Mutating a nanobody against a bacterial RNA methyltransferase

The target is a bacterial RNA methyltransferase, or possibly one domain of it.

Target sequence: MAYNEHLAGKVEALLREKPGFTMKKMFGGVGFLLHGNMACGVLSNDLIVRVGPQNYEKYLTLPEAREFDTSGRPMKGWVMVSFEGENKKPDLEIWVQRSAEFALGLPPKCSR

Starting nanobody: EVQLVESGGGLVQAGGSLRLSCVASGITVSDTVMAWYRQPPGNERDWVATIVLENLNYADSVKGRFTVSRDNAKNTLYLQMNSLEPEDTATYYCWDNRKNIWGQGTLVTVSS

This is the structural model for those sequences.
């Protein structure tokens, strides 16, 4: 499955100068990591956002957020935000910031 | 304008202690992820510790010896460094995730 490279470029621009930033191309998408912990990713026209188990239910109440489901079961702690369509679009910077805040709260998998 | 200003570095003998301060302006230290990094002479900048809300994470090399804290009234982040070792010699930087801002650094030299 292809992913929206323009969206991915915007996410990269928001994260690339942070310490520990890396990208990982994956089957059908791209992931963005801080100190080895995935914060978010782009799949198709969607941002896949790691918000963590404590914020999960709160963020699912937002109209732009949906469960992230890879095999018929939602991944708790992850939400999907669509950037497709012509109506009011979600705030990309806020969602990327939420993912960075969660990932930076995890023990780093690499010191750099 | 956002600024982070580190202070408290200096020369100390092994086994000694120092407390570093990072005074912030233009941001509120309690509203953002903040971290300490260090750059040993001739090396890359390494992660030391992170504070995210109430969560604290430390590099293995400093666990039990270093403590991060903050004083919201003074808008200041601290790094208490105890049982210092020569390998702790580095320039220490504080970092703010929200604006991706680094301080100027404060040099810590630990002698045998």

The site combines helical target residues (Q97, A100, E101, L104, G105) with loop residues (E17 to P19, H35, L106 to P108, S111, R112). Numbering runs sequentially along each chain, without an antibody scheme. All structures here are modeled, and the effects on binding are estimates that no experiment has tested.

Each mutant is compared with the parent sequence, the best design so far, which changes only where stated. Mutations are always in the nanobody.

Mutant 1. What do V33F in CDR1 and T50S in CDR2 do? Prediction: Binding is much weaker, and the model cannot place the nanobody reliably. In the parent sequence, V33 rests against target E101 and L104, while T50 grazes L104. A phenyl ring may crowd a space that suits valine, though the loss of threonine's methyl group could also matter.

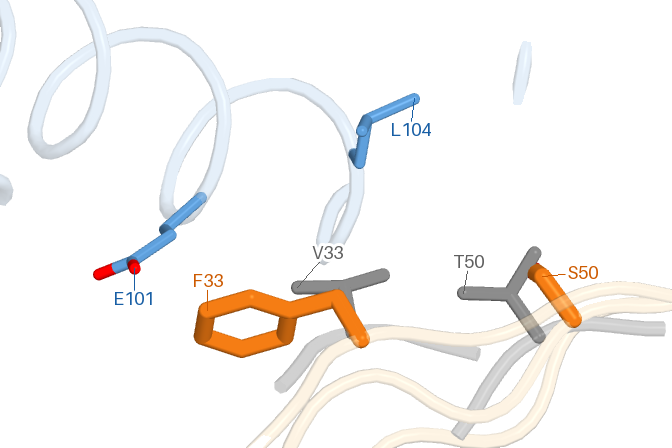
V33F and T50S are shown with target E101 and L104, with old side chains in gray, new ones in orange and target residues in blue. Each close-up shows one of several predicted models, with close polar atoms joined by dashes; only those that persist from model to model count as bonds in the text.

Mutant 2. How does the nanobody respond to V52R and N57L, both in CDR2? Prediction: The pair is computed to be highly unfavorable, leaving the binding position uncertain. V52 originally lies against target G105, and N57 hydrogen-bonds to that glycine's backbone and touches target P107. Arginine puts a long, charged chain at a small nonpolar contact, and leucine cannot make the hydrogen bond. Either could be responsible.

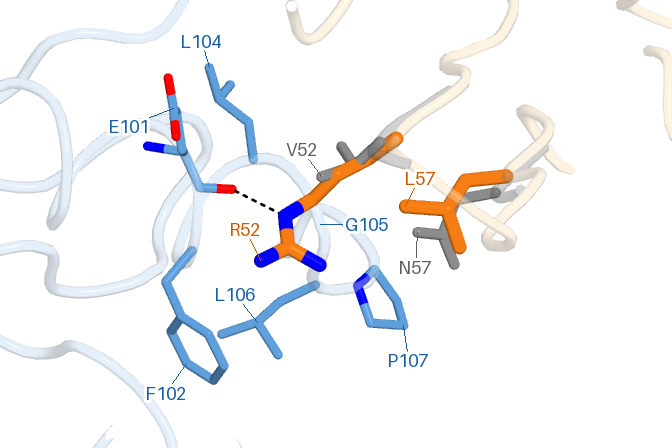
N57L and V52R appear beside target E101, F102 and L104 to P107.

Mutant 3. What if N57L is paired with R98S in CDR3? Prediction: This mutant outperforms the parent sequence in silico. L57 gives up the hydrogen bond and the target P107 contact, and lies against target G105, whose lack of a side chain may let leucine approach closely. R98 only skims target Q97 and E101, and serine keeps just the faint Q97 contact. The credit cannot be divided, but the result casts suspicion on V52R in mutant 2. Both mutations enter the parent sequence.

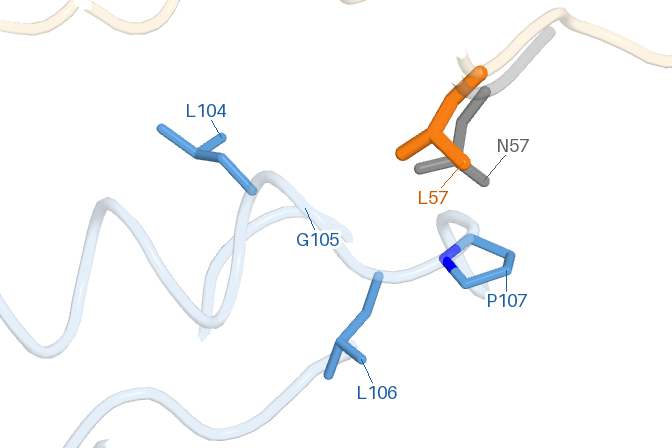
N57L is drawn with target L104, G105, L106 and P107.

Mutant 4. What follows from V33P and L57K? Prediction: Binding is far weaker, and no dependable complex emerges. Proline removes a backbone NH and could distort CDR1 where V33 meets target E101 and L104. Lysine brings a charge to leucine's contact with target G105, with no obvious partner to offset it.

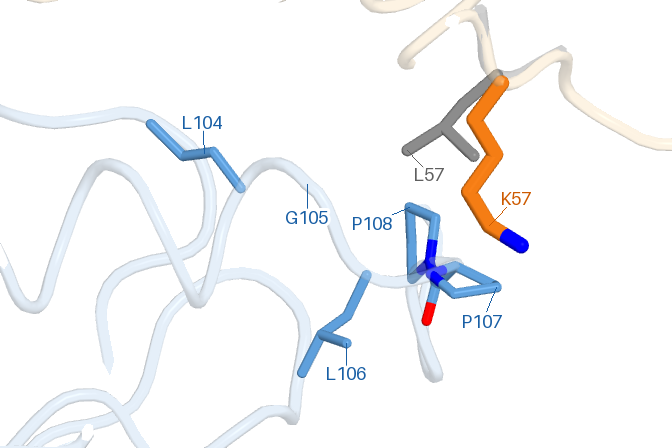
L57K, overlaid on the earlier design's pose, is shown with target L104 to P108.

Mutant 5. How do L57F and the CDR3 mutation N97G fare? Prediction: The mutant badly underperforms in silico, and its placement is unresolved. Nanobody N97 normally hydrogen-bonds to target K18 through both backbone and side chain, and also leans on target L104. Glycine removes that side chain and may loosen the loop, while phenylalanine may fit poorly against target G105.

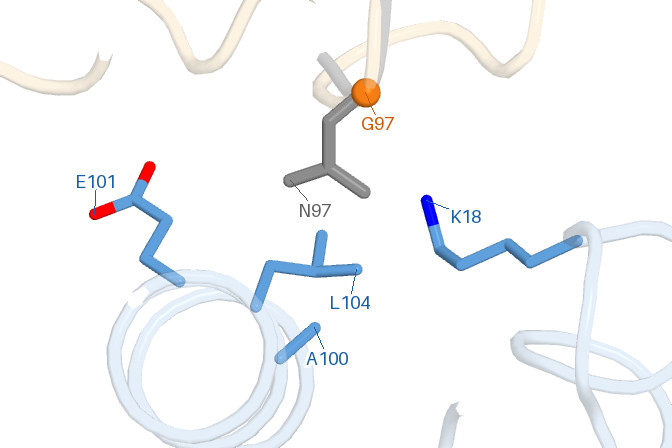
N97G, overlaid on the earlier design's pose, appears with target K18, A100, E101 and L104.

Mutant 6. What is the effect of T50F with W95I in CDR3? Prediction: The combination is very harmful, with no trustworthy docked structure. The broad ring of W95 spans target K18, P19 and L104, an area isoleucine probably cannot cover. Phenylalanine also adds considerable bulk where T50 just reaches L104.

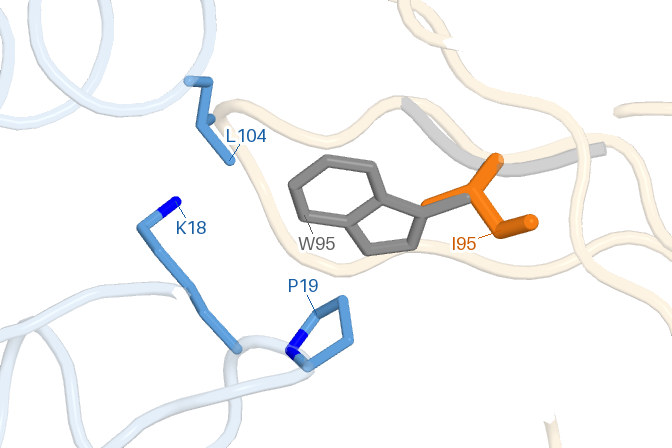
W95I, overlaid on the earlier design's pose, is drawn with target K18, P19 and L104.

Mutant 7. What happens with V52I and N100F in CDR3? Prediction: Binding is much weaker, and the model settles on no clear arrangement. Nanobody N100 hydrogen-bonds to the backbone of target E17 and rests against target K18. Phenylalanine has no polar group for such a bond, a plausible cost, although the extra carbon of I52 near target G105 cannot be excluded.

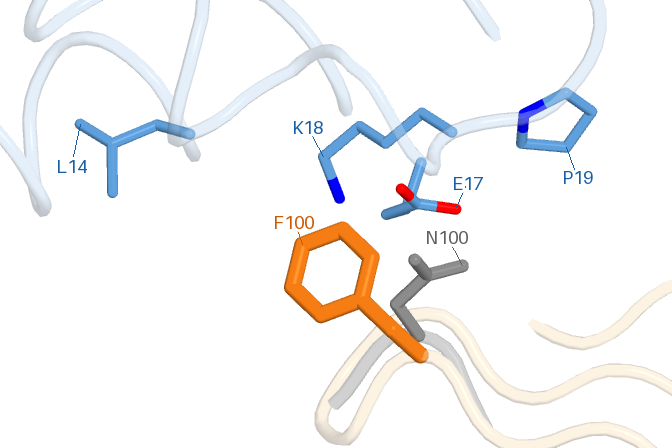
N100F is shown with target L14, E17, K18 and P19.

Mutant 8. Where do V52R and N97Q lead? Prediction: Together they are computed to be strongly unfavorable, and the complex is poorly defined. Glutamine retains asparagine's amide but extends it by one carbon, which may spoil the hydrogen bonding to target K18. Arginine again replaces the valine against target G105, as in mutant 2, so the amide's reach may not be the only problem.

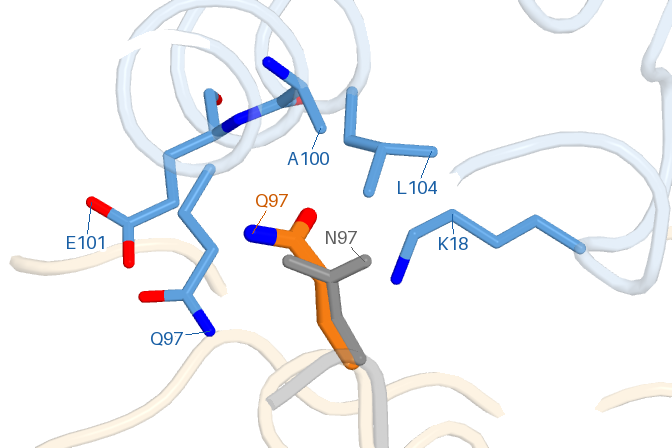
N97Q, overlaid on the earlier design's pose, appears with target K18, Q97, A100, E101 and L104.

Mutant 9. What do V52Y and N55T in CDR2 do? Prediction: Binding is stronger. Where valine touches target G105, tyrosine reaches target E101, lying against it and forming a hydrogen bond. N55 has no stable contact, whereas T55 brushes G105, and nanobody L57 now also meets target P107. Tyrosine's hydroxyl suits a glutamate and offers the likeliest explanation, though its effect is not isolated. The parent sequence takes up both mutations.

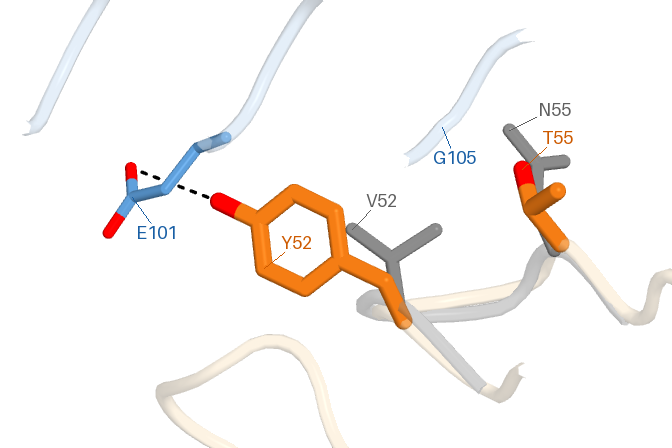
V52Y and N55T are drawn with target E101 and G105.

Mutant 10. How does the nanobody respond to L57D with N97Q? Prediction: It underperforms by a wide margin in silico and has no convincing position on the target. Aspartate brings a negative charge to leucine's uncharged contact with target G105 and P107, where shedding water would probably be costly. Glutamine may again misplace the amide that serves target K18.

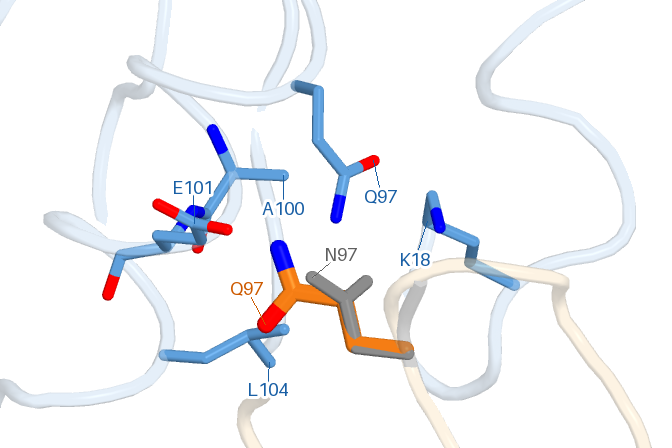
N97Q, overlaid on the earlier design's pose, is shown with target K18, Q97, A100, E101 and L104.

Mutant 11. What follows from T50I and L57A? Prediction: The pair is very harmful, and the binding mode becomes uncertain. Alanine is probably too short to cover target G105 and P107 as leucine does. Isoleucine replaces the hydroxyl of T50 with a larger, greasy group at the fringe of target L104, which could also disturb the fit.

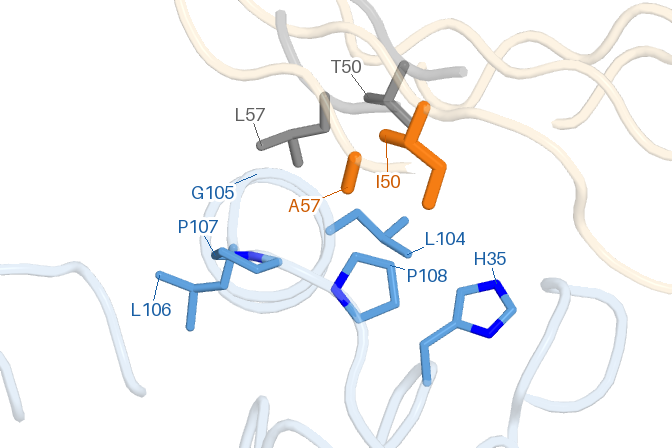
L57A and T50I appear with target H35 and L104 to P108.

Mutant 12. How do S98K and N100Y, both in CDR3, fare? Prediction: Binding is far weaker, with no reliable placement. N100 sits against target E17 and K18 and bonds to the E17 backbone. Tyrosine can donate a hydrogen bond, but probably from too far out to replace a short amide. Lysine adds length and charge where S98 scarcely meets target Q97.

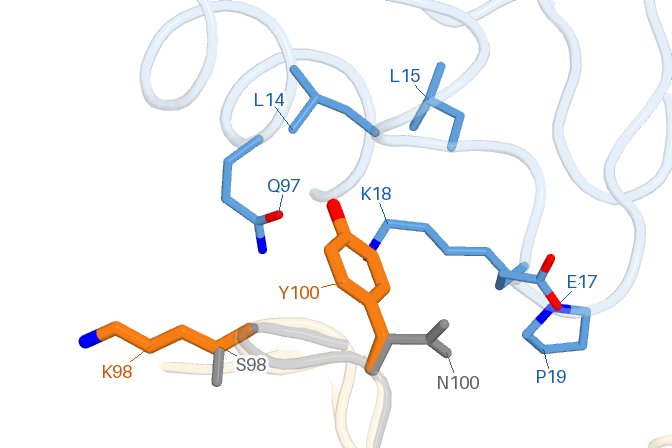
N100Y and S98K, overlaid on the earlier design's pose, are drawn with target L14, L15, E17, K18, P19 and Q97.

Mutant 13. What if S98K is paired with Y52W? Prediction: This combination is computed to be highly unfavorable. Tryptophan still lies against target E101 but loses tyrosine's hydrogen bond, and K98 only grazes target Q97, as serine does. Elsewhere, the backbone hydrogen bond between nanobody W47 and target S111 disappears. An aromatic ring alone may be insufficient at position 52, though lysine could share the blame.

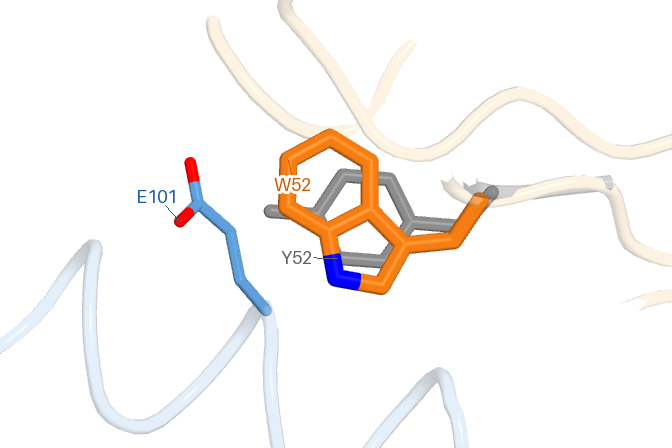
Y52W is shown with target E101.

Mutant 14. What is the effect of D31S in CDR1 with S98R? Prediction: The mutant falls well short of the parent sequence in silico. The restored arginine trades a faint contact with target Q97 for a salt bridge to target E101, while S31 loses aspartate's slight touch on E101. These contacts do not explain the drop, and they show that a new salt bridge need not improve a design.

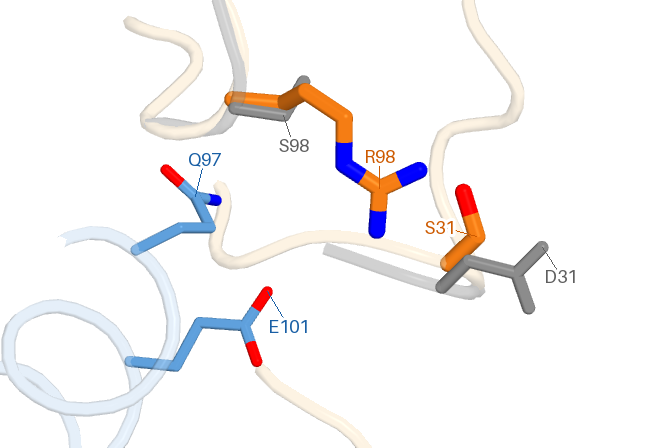
S98R and D31S appear with target Q97 and E101.

Mutant 15. What happens with L57I and S98K? Prediction: Binding is much weaker. Leucine's firm contact with target G105 and P107 becomes a glancing one spread from L104 to P108, while K98 remains at the edge of target Q97. Isoleucine branches closer to the backbone and may seat less well. However, every mutant carrying S98K has fared poorly, so shape may be only part of the cause.

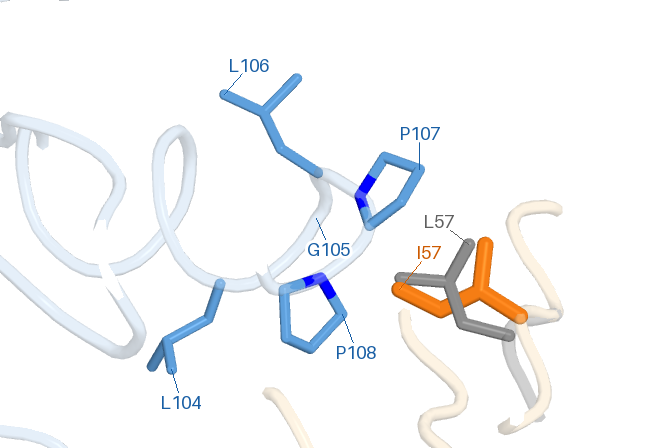
L57I is drawn with target L104 to P108.

Mutant 16. Where do T50I and N100R lead? Prediction: They are very harmful together, and the model finds no credible complex. Arginine might seem a match for acidic target E17, but N100 bonds to that residue's backbone, and positively charged target K18 is adjacent. Excess length or repulsion could be at work, as could the larger I50 near target L104.

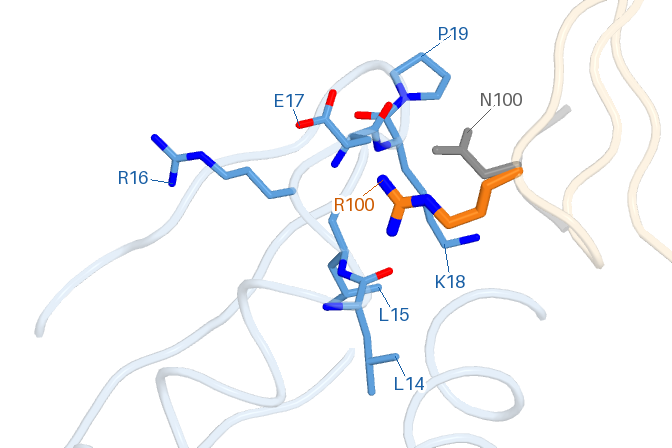
N100R, overlaid on the earlier design's pose, is shown with target L14 to P19.

Mutant 17. What do T55I and L57P do? Prediction: The mutant greatly underperforms in silico, with its orientation left in doubt. Proline removes leucine's reach toward target G105 and P107 and may distort the CDR2 backbone. Isoleucine takes away the hydroxyl of T55, which only brushes G105, so proline is the more natural suspect.

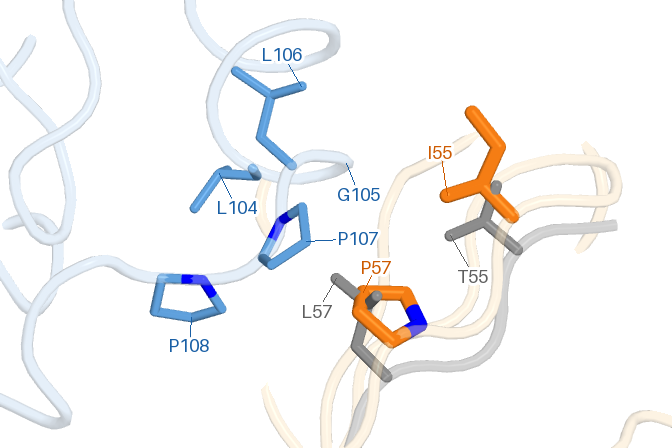
L57P and T55I appear with target L104 to P108.

Mutant 18. How do D31N and Y52F fare? Prediction: Binding is far weaker. Neither new residue keeps a stable target contact, whereas D31 skims target E101 and Y52 hydrogen-bonds to it. The nanobody shifts, and its D46 loses a salt bridge to target R112. Phenylalanine is tyrosine without the hydroxyl, which suggests that this group helps hold the pose, although D31N may contribute.

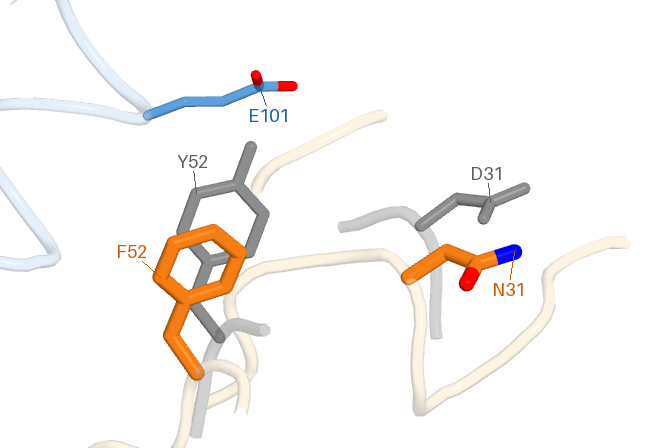
Y52F and D31N are drawn with target E101.

The best design overall is mutant 9, carrying V52Y, N55T, N57L and R98S. Its predicted binding is much stronger than that of the starting nanobody, and its modeled interface is moderately confident.

Final sequence: EVQLVESGGGLVQAGGSLRLSCVASGITVSDTVMAWYRQPPGNERDWVATIYLETLLYADSVKGRFTVSRDNAKNTLYLQMNSLEPEDTATYYCWDNSKNIWGQGTLVTVSS

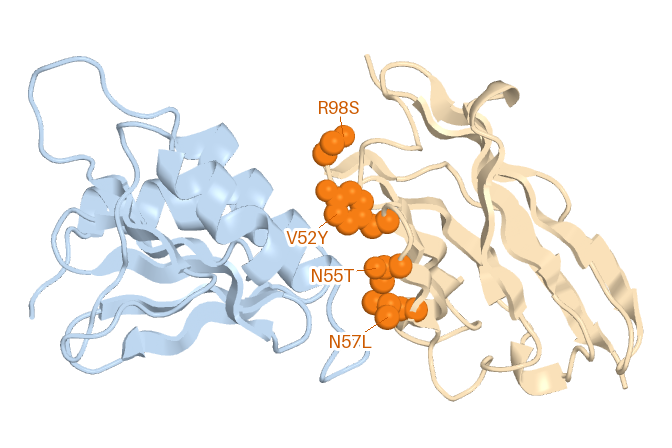
The whole final complex shows the target in pale blue, the nanobody in pale orange and the side chains that differ from the start as orange spheres.

What does this target want from a binder? Because the mutations come in pairs, preferences at single positions are inferences. Along the target's helix, the predictions favor nanobody Y52, whose ring and hydroxyl engage target E101, and a compact V33 against E101 and L104. They favor leucine at nanobody position 57, over target G105 and P107. In CDR3, they favor the broad W95 across target K18, P19 and L104, short amides at N97 and N100 for target K18 and the E17 backbone, and a small serine at 98.

The nanobody's framework carries the rest of the modeled interface, though no mutant tests it. Its aromatic Y37 meets target P19 and H35, W102 meets P19, and W47 meets P108 and S111. Its acidic E44 and D46 form salt bridges with target R112.

On the nanobody, the predictions argue against arginine or rings lacking a hydroxyl at 52, and against charge, proline or a change of shape at 57. They also discourage long basic side chains at 98, bulky ones at 100, and replacing D31, V33, T50, W95 or N97 with the residues tried. Even conservative swaps appear in mutants with large predicted losses, so side-chain length and shape deserve as much attention here as chemical class.